# Tuning a nanobody against a RelE/ParE family toxin

The target was a type II toxin-antitoxin system RelE/ParE family toxin from Streptomycetaceae.

Target sequence: MSYRVQYTNQAEDGLKPLSAAQIRTFKNAVDSSIGRDPYSSGSSQVGNDRDRREATVSGVFVRYTVSAGVLVVTVTRTVAW

Starting nanobody, numbered sequentially along its chain: EVQLVESGGGVVQPGRSLRLSCAASGFSISDYTMHWVRQAPGKGLEWIGNIWSNGYTDYNPSLKSLVTISRDDSTNTLYLQMNSLRAEDTAIYYCARPPDDDDGEIYWGKGTLVTVSS

The two are predicted to dock like this:
């Protein structure tokens, strides 16, 4: 099923260059992509940890962890270049 | 020690092509997502694209028809191919690597200047 996506303070800070509307668009895109399948080919694992992953969503770099046992994705870093 | 050194910039005429290099040391570029970013004079940073550890690429939609990112794992070098250059492509071009830890700093190269002028 869908994963619940939550954001750390660090990840929220990375979105500061974006407007409120851009942040909403970004978060909706994360819900519909990473939230539907956090292991999809649109993401890459970090090192040897399948559950620590990176993606680019709406031009924003995203690093996240997957807690599959509770269906939660935690976004731990963003970079809105 | 992680280092990123860009090269290949210079003055080029509009309509020409240019390939930039980013020589990496202190880590293997195949283990990280690598990014190209540029900054035009007096402007903010503009993301160009990235190459994933598995070799797949993503691009800024406004630039995707003009640029190609590649890498050579044997020389630990990242490349940016730019075609049909225009005056608005004048910028300092940087390669960047994400930090190891979520709290860490992004690793930036020193940049290479590209000036597109007739």
């Amino acid at each position: 099923m869908s994963y619940r996506v939550q954001y750390t303070n660090q990840a929220e800070d990375g979105l500061k260059p974006l407007s409120a509307a851009q942040i909403r668009t970004f978060k909706n895109a994360v819900d519909s992509s990473i939230g539907r399948d956090p292991y999809s080919s649109g993401s890459s694992q970090v090192g040897n940890d399948r559950d620590r992953r990176e993606a680019t969503v709406s031009g924003v770099f995203v690093r996240y962890t997957v807690s599959a046992g509770v269906l939660v994705v935690t976004v731990t870093r963003t970079v809105a270049w | 020690e992680v280092q990123l050194v860009e090269s290949g910039g210079g003055v080029v005429q509009p309509g020409r092509s240019l390939r930039l290099s980013c020589a990496a040391s202190g880590f293997s570029i195949s283990d990280y997502t690598m990014h190209w970013v540029r900054q035009a004079p007096g402007k903010g940073l503009e993301w160009i694209g990235n190459i994933w550890s598995n070799g797949y690429t993503d691009y800024n939609p406004s630039l995707k028809s003009l640029v190609t990112i590649s890498r050579d794992d044997s020389t630990n070098t990242l490349y940016l191919q730019m075609n049909s250059l225009r005056a608005e492509d004048t910028a300092i071009y940087y390669c960047a690597r994400p930090p190891d830890d979520d709290d860490g700093e992004i690793y930036w190269g020193k940049g290479t200047l590209v000036t597109v002028s007739s």

Every structure and outcome here was predicted, and none was measured.

## CDR2 and the start of CDR3

The first step combined Asn50Tyr in the binder's CDR2 with Pro99Asp in its CDR3, and predicted affinity fell. Asn50 had formed a hydrogen bond with target Thr56, whereas tyrosine only rested against that residue. Asp99 kept the backbone hydrogen bond to target Arg63, while a backbone bond to target Arg77 shifted from binder Asp102 to Asp101. This step alone could not separate the effects of the two mutations, and the starting design remained the parent sequence.

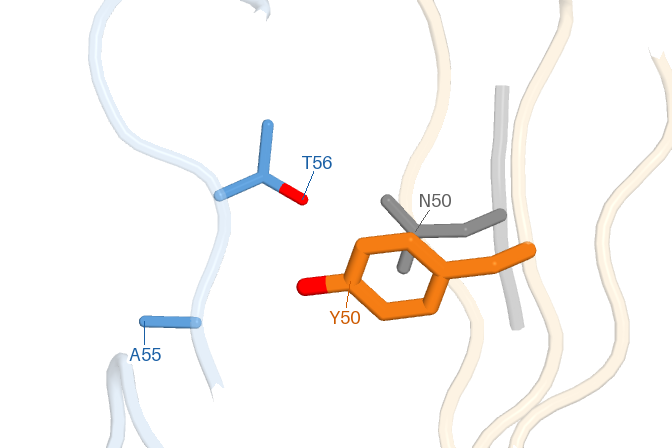
Asn50Tyr, with the old side chain in gray, the new one in orange, and target Ala55 and Thr56 in blue. Dashes in these pictures mark polar contacts in a single prediction; a bond that most other predictions lack is treated as absent in the text.

With Pro99Tyr, the nanobody was predicted to bind more weakly. Tyrosine preserved the backbone bond to target Arg63, hydrogen-bonded to target Arg77 and lay against Arg77 and Val79. However, binder Asp102 lost its salt bridges to target Arg52 and Arg63. Replacing the rigid proline may have altered the loop enough to outweigh the local gains.

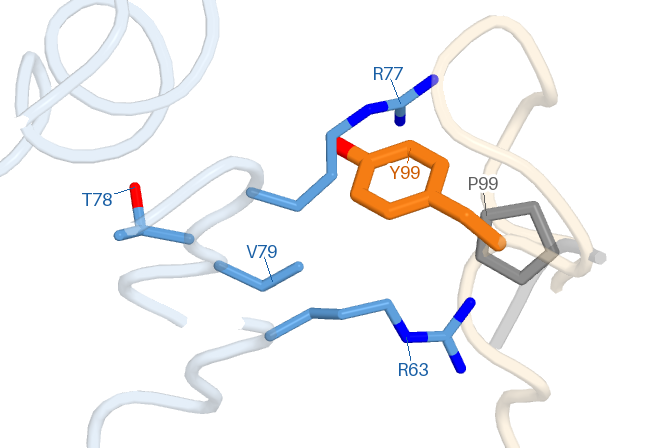
Pro99Tyr beside target Arg63, Arg77, Thr78 and Val79.

Pro98Leu, one position earlier in CDR3, made the modelled interaction stronger. Proline had touched target Phe61, and leucine extended that contact to Val79 and Trp81. Binder Trp52 also came to rest on target Phe61. The longer, branched side chain probably covered this hydrophobic patch more fully, and Leu98 became part of the parent sequence.

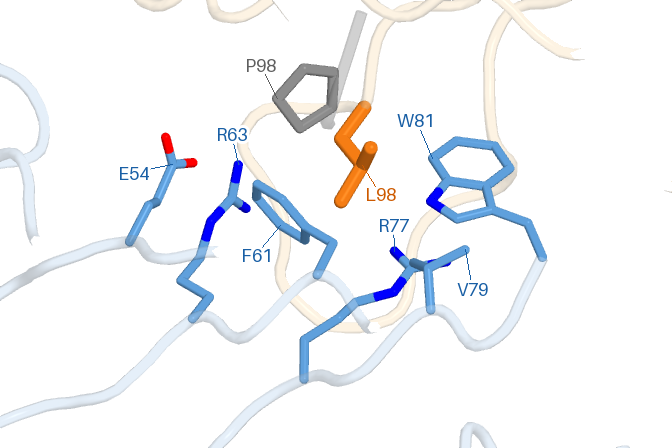
Pro98Leu among target Glu54, Phe61, Arg63, Arg77, Val79 and Trp81.

## CDR3 and the target's arginines

The next step was Asp102Thr, and predicted affinity fell sharply. Aspartate had formed salt bridges with target Arg52 and Arg63, a hydrogen bond with Thr76 and a backbone bond with Arg77. The variant could not be placed reliably on the target, so its contacts were unknown. Removing a negative charge from among these arginines was a likely cause.

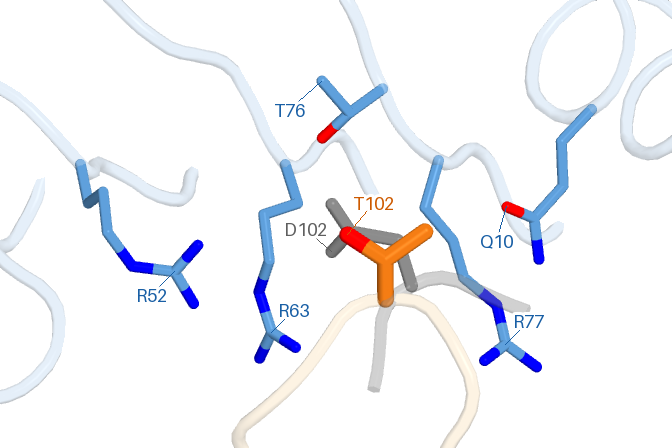
Asp102Thr with target Gln10, Arg52, Arg63, Thr76 and Arg77.

Asp101Arg had a strongly negative predicted effect. Both the old and the new residue only grazed target Arg63 and Arg77, yet binder Asp100 lost its backbone bond to target Arg63, and binder Ile106 lost contact with target Trp81. Charges act over a distance, so a positive side chain may have been repelled by the arginines even without close contact.

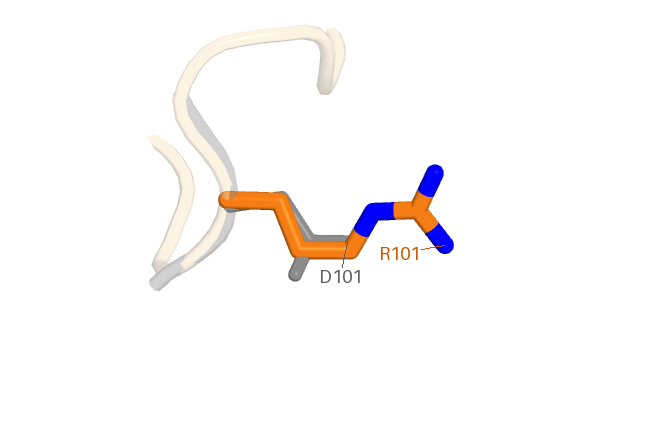
Asp101Arg, with no target residue near enough to be drawn.

The Pro99Phe variant was predicted to bind far worse than the parent sequence. Phenylalanine retained the backbone bond to target Arg63 and settled against target Phe61, Arg63, Arg77 and Val79, but binder Ile106 came away from target Trp81. As with tyrosine, the added contacts did not pay off, which suggested that proline mattered for the shape of the loop.

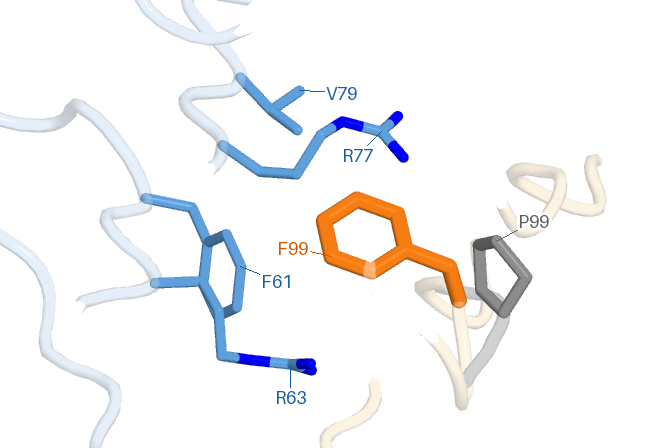
Pro99Phe alongside target Phe61, Arg63, Arg77 and Val79.

Gly104Ile made the modelled interaction much weaker. The glycine backbone had hydrogen-bonded to target Arg77, and no trustworthy binding arrangement emerged with isoleucine. Glycine fits tight spaces and adopts backbone angles that a branched residue resists, and either property could have mattered here.

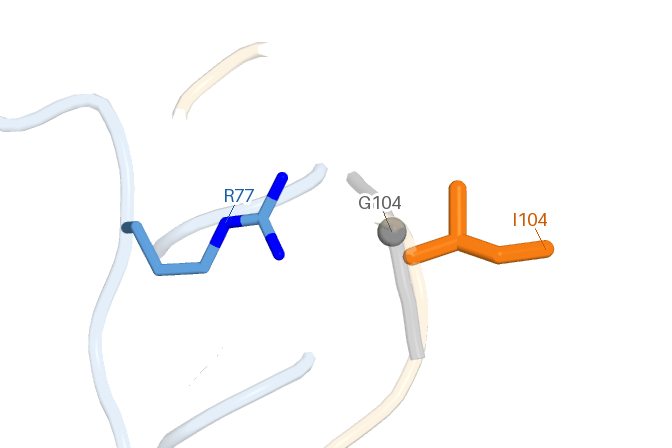
Gly104Ile next to target Arg77.

## Around target Thr56 and Arg63

Asn50Tyr was then made alone on the Leu98 parent sequence, and predicted affinity dropped steeply. Asparagine had supplied a hydrogen bond to target Thr56, while the tyrosine variant gave no dependable complex to inspect. The large ring may have been too bulky for this part of the interface.

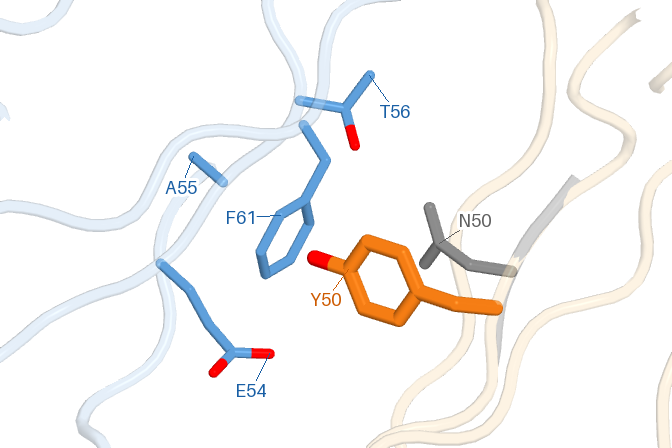
Asn50Tyr near target Glu54, Ala55, Thr56 and Phe61.

Pairing Asp58Ala in CDR2 with Asp100Gln in CDR3 had a negative predicted effect. Position 58 gave up a faint contact with target Thr56, and Gln100 kept the backbone bonds to target Arg52 and Arg63. Binder Asn54 and Asp101 gained hydrogen bonds, but Asp102 lost its salt bridge to target Arg63, and packing on target Phe61 and Val79 thinned. Less negative charge might have hurt, though neither mutation could be singled out.

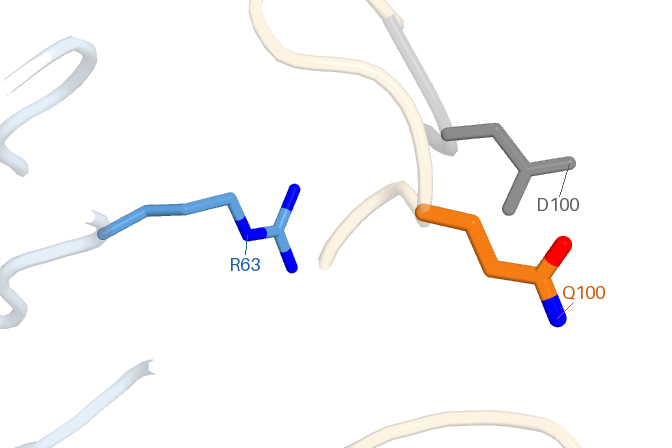
Asp100Gln beside target Arg63.

With Asp102Ser, the design was predicted to bind much more weakly. Serine held on to the backbone bond to target Arg77 but lost the salt bridges to Arg52 and Arg63, along with the contacts to Thr76. Taken with the threonine result, this implied that a neutral hydroxyl could not stand in for the carboxylate.

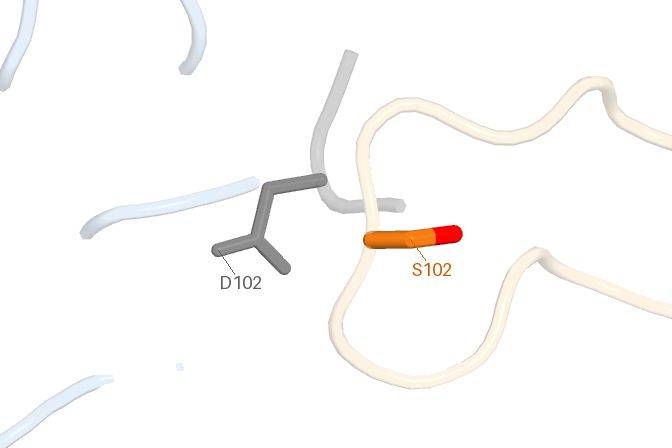
Asp102Ser, with the old binder laid onto the new pose and no target residue close enough to be drawn.

Asn50His left predicted affinity about where it was. Histidine exchanged the hydrogen bond to target Thr56 for packing against target Phe61, and binder Trp47 lost contact with target Gly59. The compact ring seemed to offer an even trade, and the parent sequence kept asparagine.

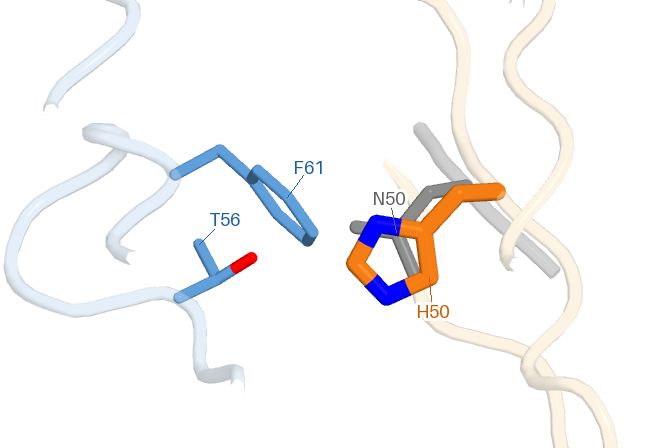
Asn50His with target Thr56 and Phe61.

Pro99Tyr returned, now with Leu98 beside it, and the modelled interaction weakened. This time tyrosine made only the backbone bond to target Arg63 that proline had already provided. The contacts did not explain the decline, although it was consistent with proline helping to hold CDR3 in shape.

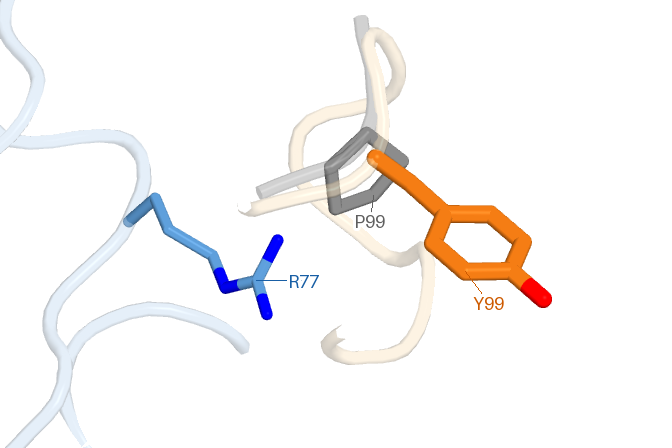
Pro99Tyr near target Arg77.

After Asn50Gln, the nanobody was predicted to bind worse. Glutamine hydrogen-bonded to target Thr56 just as asparagine had, so the contacts offered no clear cause. Since histidine had lost that bond without penalty, size and fit probably counted for more at position 50 than the bond itself.

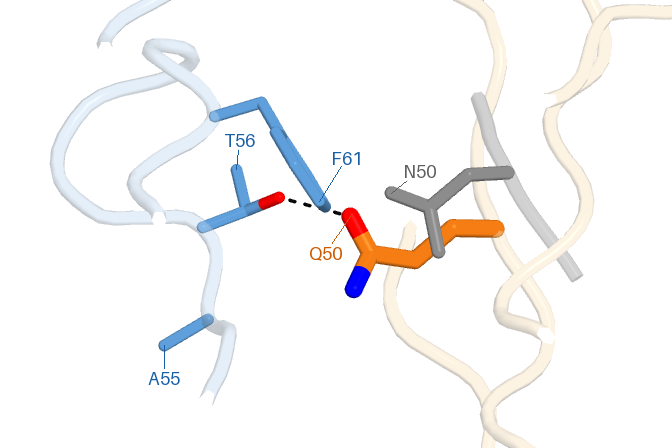
Asn50Gln alongside target Ala55, Thr56 and Phe61.

## CDR1 and target Phe61

In CDR1, His35Met brought a large fall in predicted affinity. Histidine had sat against target Phe61 and Trp81, and the placement of the methionine variant was too uncertain to interpret. A flat ring may have suited these aromatic neighbours better than a flexible chain.

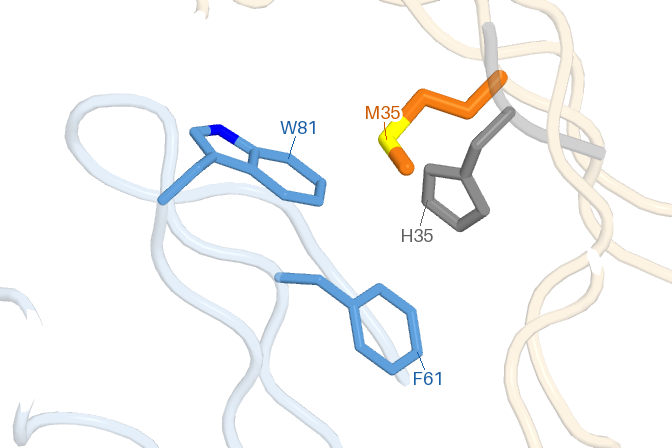
His35Met beside target Phe61 and Trp81.

Nearby, Thr33Ala gave a design predicted to bind more tightly. Threonine had hydrogen-bonded to target Glu54 and touched Phe61, whereas alanine scarcely reached Glu54. Binder Leu98, meanwhile, gained a contact with target Arg77. The smaller side chain perhaps let the surfaces settle together, and a hydrogen bond can be worth little when its partners must first shed water. Ala33 joined Leu98 in the parent sequence.

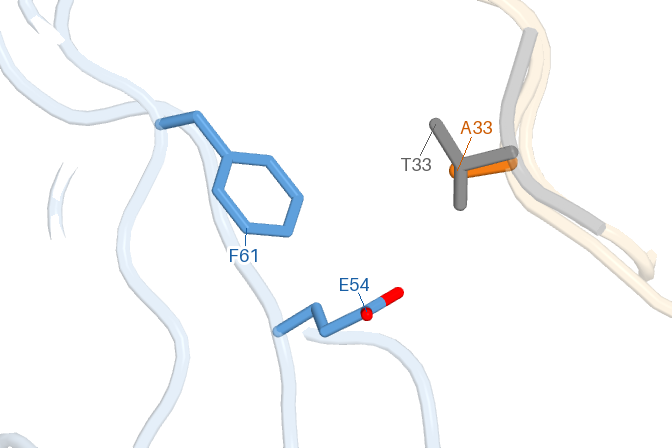
Thr33Ala with target Glu54 and Phe61.

## CDR2 and the acidic stretch of CDR3

Asp58Asn and Asp102Glu were made together, with a strongly negative predicted effect. Asp58 had only brushed target Thr56, while Asp102 had engaged target Arg52, Arg63, Thr76 and Arg77. No reliable complex was obtained for the variant. Glutamate kept the charge but may have been too long for the site, although a contribution from Asp58Asn could not be excluded.

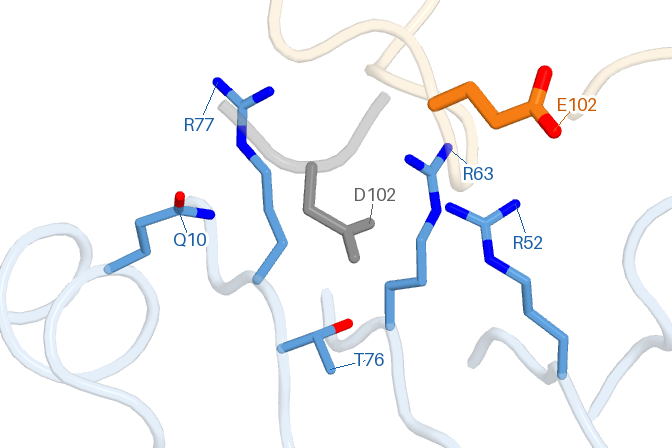
Asp102Glu, with the variant laid onto the earlier design's pose, among target Gln10, Arg52, Arg63, Thr76 and Arg77.

Trp52Ala in CDR2 left the modelled interaction essentially unchanged in strength. Tryptophan had covered target Ser44, Glu54, Ala55 and Phe61, while alanine just skimmed Ser44. Other losses included the salt bridge from binder Asp102 to target Arg63. New CDR1 contacts may have compensated: binder Asp31 formed a backbone-to-backbone hydrogen bond with target Gly47, and binder Tyr32 leaned on target Val46. The mutation was not carried forward.

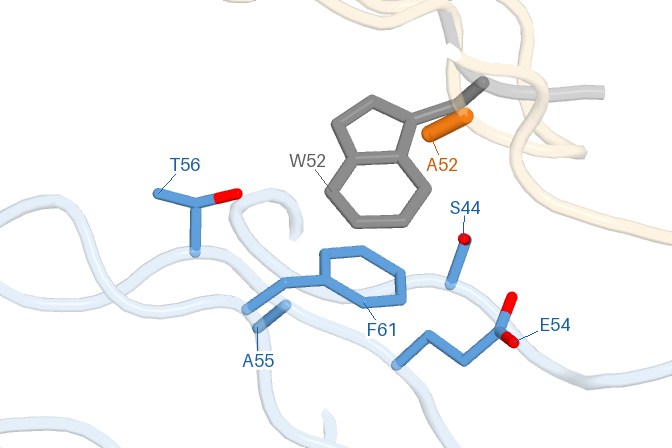
Trp52Ala near target Ser44, Glu54, Ala55, Thr56 and Phe61.

Trp52Phe came with Thr57Ile, also in CDR2, and predicted affinity rose substantially. Phenylalanine touched the same target residues as tryptophan, and position 57 made no lasting target contact before or after. The gains appeared at binder Asn54, which hydrogen-bonded to the backbone of target Ser43, bonded through its own backbone to target Ser44 and packed against that serine. A smaller ring may have let CDR2 move closer, or isoleucine may have steadied the loop. Neither mutation was tested alone, and both were kept.

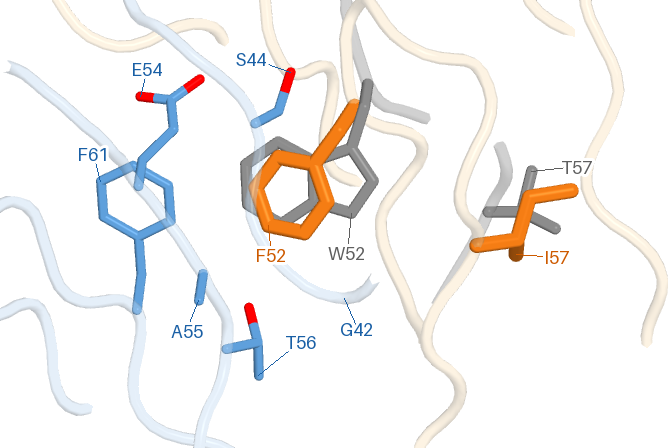
Trp52Phe and Thr57Ile with target Gly42, Ser44, Glu54, Ala55, Thr56 and Phe61.

## The whole interface

The best design carried Thr33Ala, Trp52Phe, Thr57Ile and Pro98Leu. It was predicted to bind far better than the starting nanobody, and its interface was modelled with confidence.

Final sequence: EVQLVESGGGVVQPGRSLRLSCAASGFSISDYAMHWVRQAPGKGLEWIGNIFSNGYIDYNPSLKSLVTISRDDSTNTLYLQMNSLRAEDTAIYYCARLPDDDDGEIYWGKGTLVTVSS

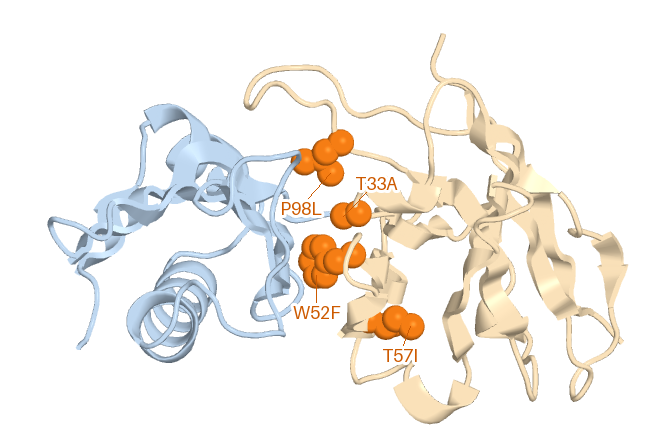
The final complex, with the target in pale blue, the binder in pale orange and the side chains that differ from the start as orange spheres.

Opposite target Arg52, Arg63 and Arg77, the predictions favored an acidic CDR3 with its backbone hydrogen bonds intact. Binder Asp102 supplied the salt bridges, and Pro99, Asp101 and Gly104 were each preferred to the replacements tried. Neutral hydroxyl residues at 102, a positive charge at 101, aromatic rings at 99 and a branched side chain at 104 were the changes to avoid.

On the hydrophobic patch of target Phe61, Val79 and Trp81, the predictions favored leucine over proline at binder position 98 and histidine over methionine at 35. Binder Val37, Trp47, Ala96, Ile106 and Trp108 also surrounded target Trp81, though they were never varied.

Near target Ser44, Glu54 and Thr56, the predictions favored moderate size: alanine at binder position 33, asparagine or histidine at 50 in preference to glutamine or tyrosine, and phenylalanine at 52 when paired with isoleucine at 57. Overall, they favored a binder that covered the hydrophobic patch, fitted CDR1 and CDR2 closely beside it, and preserved the charge and shape of the loop facing the arginines.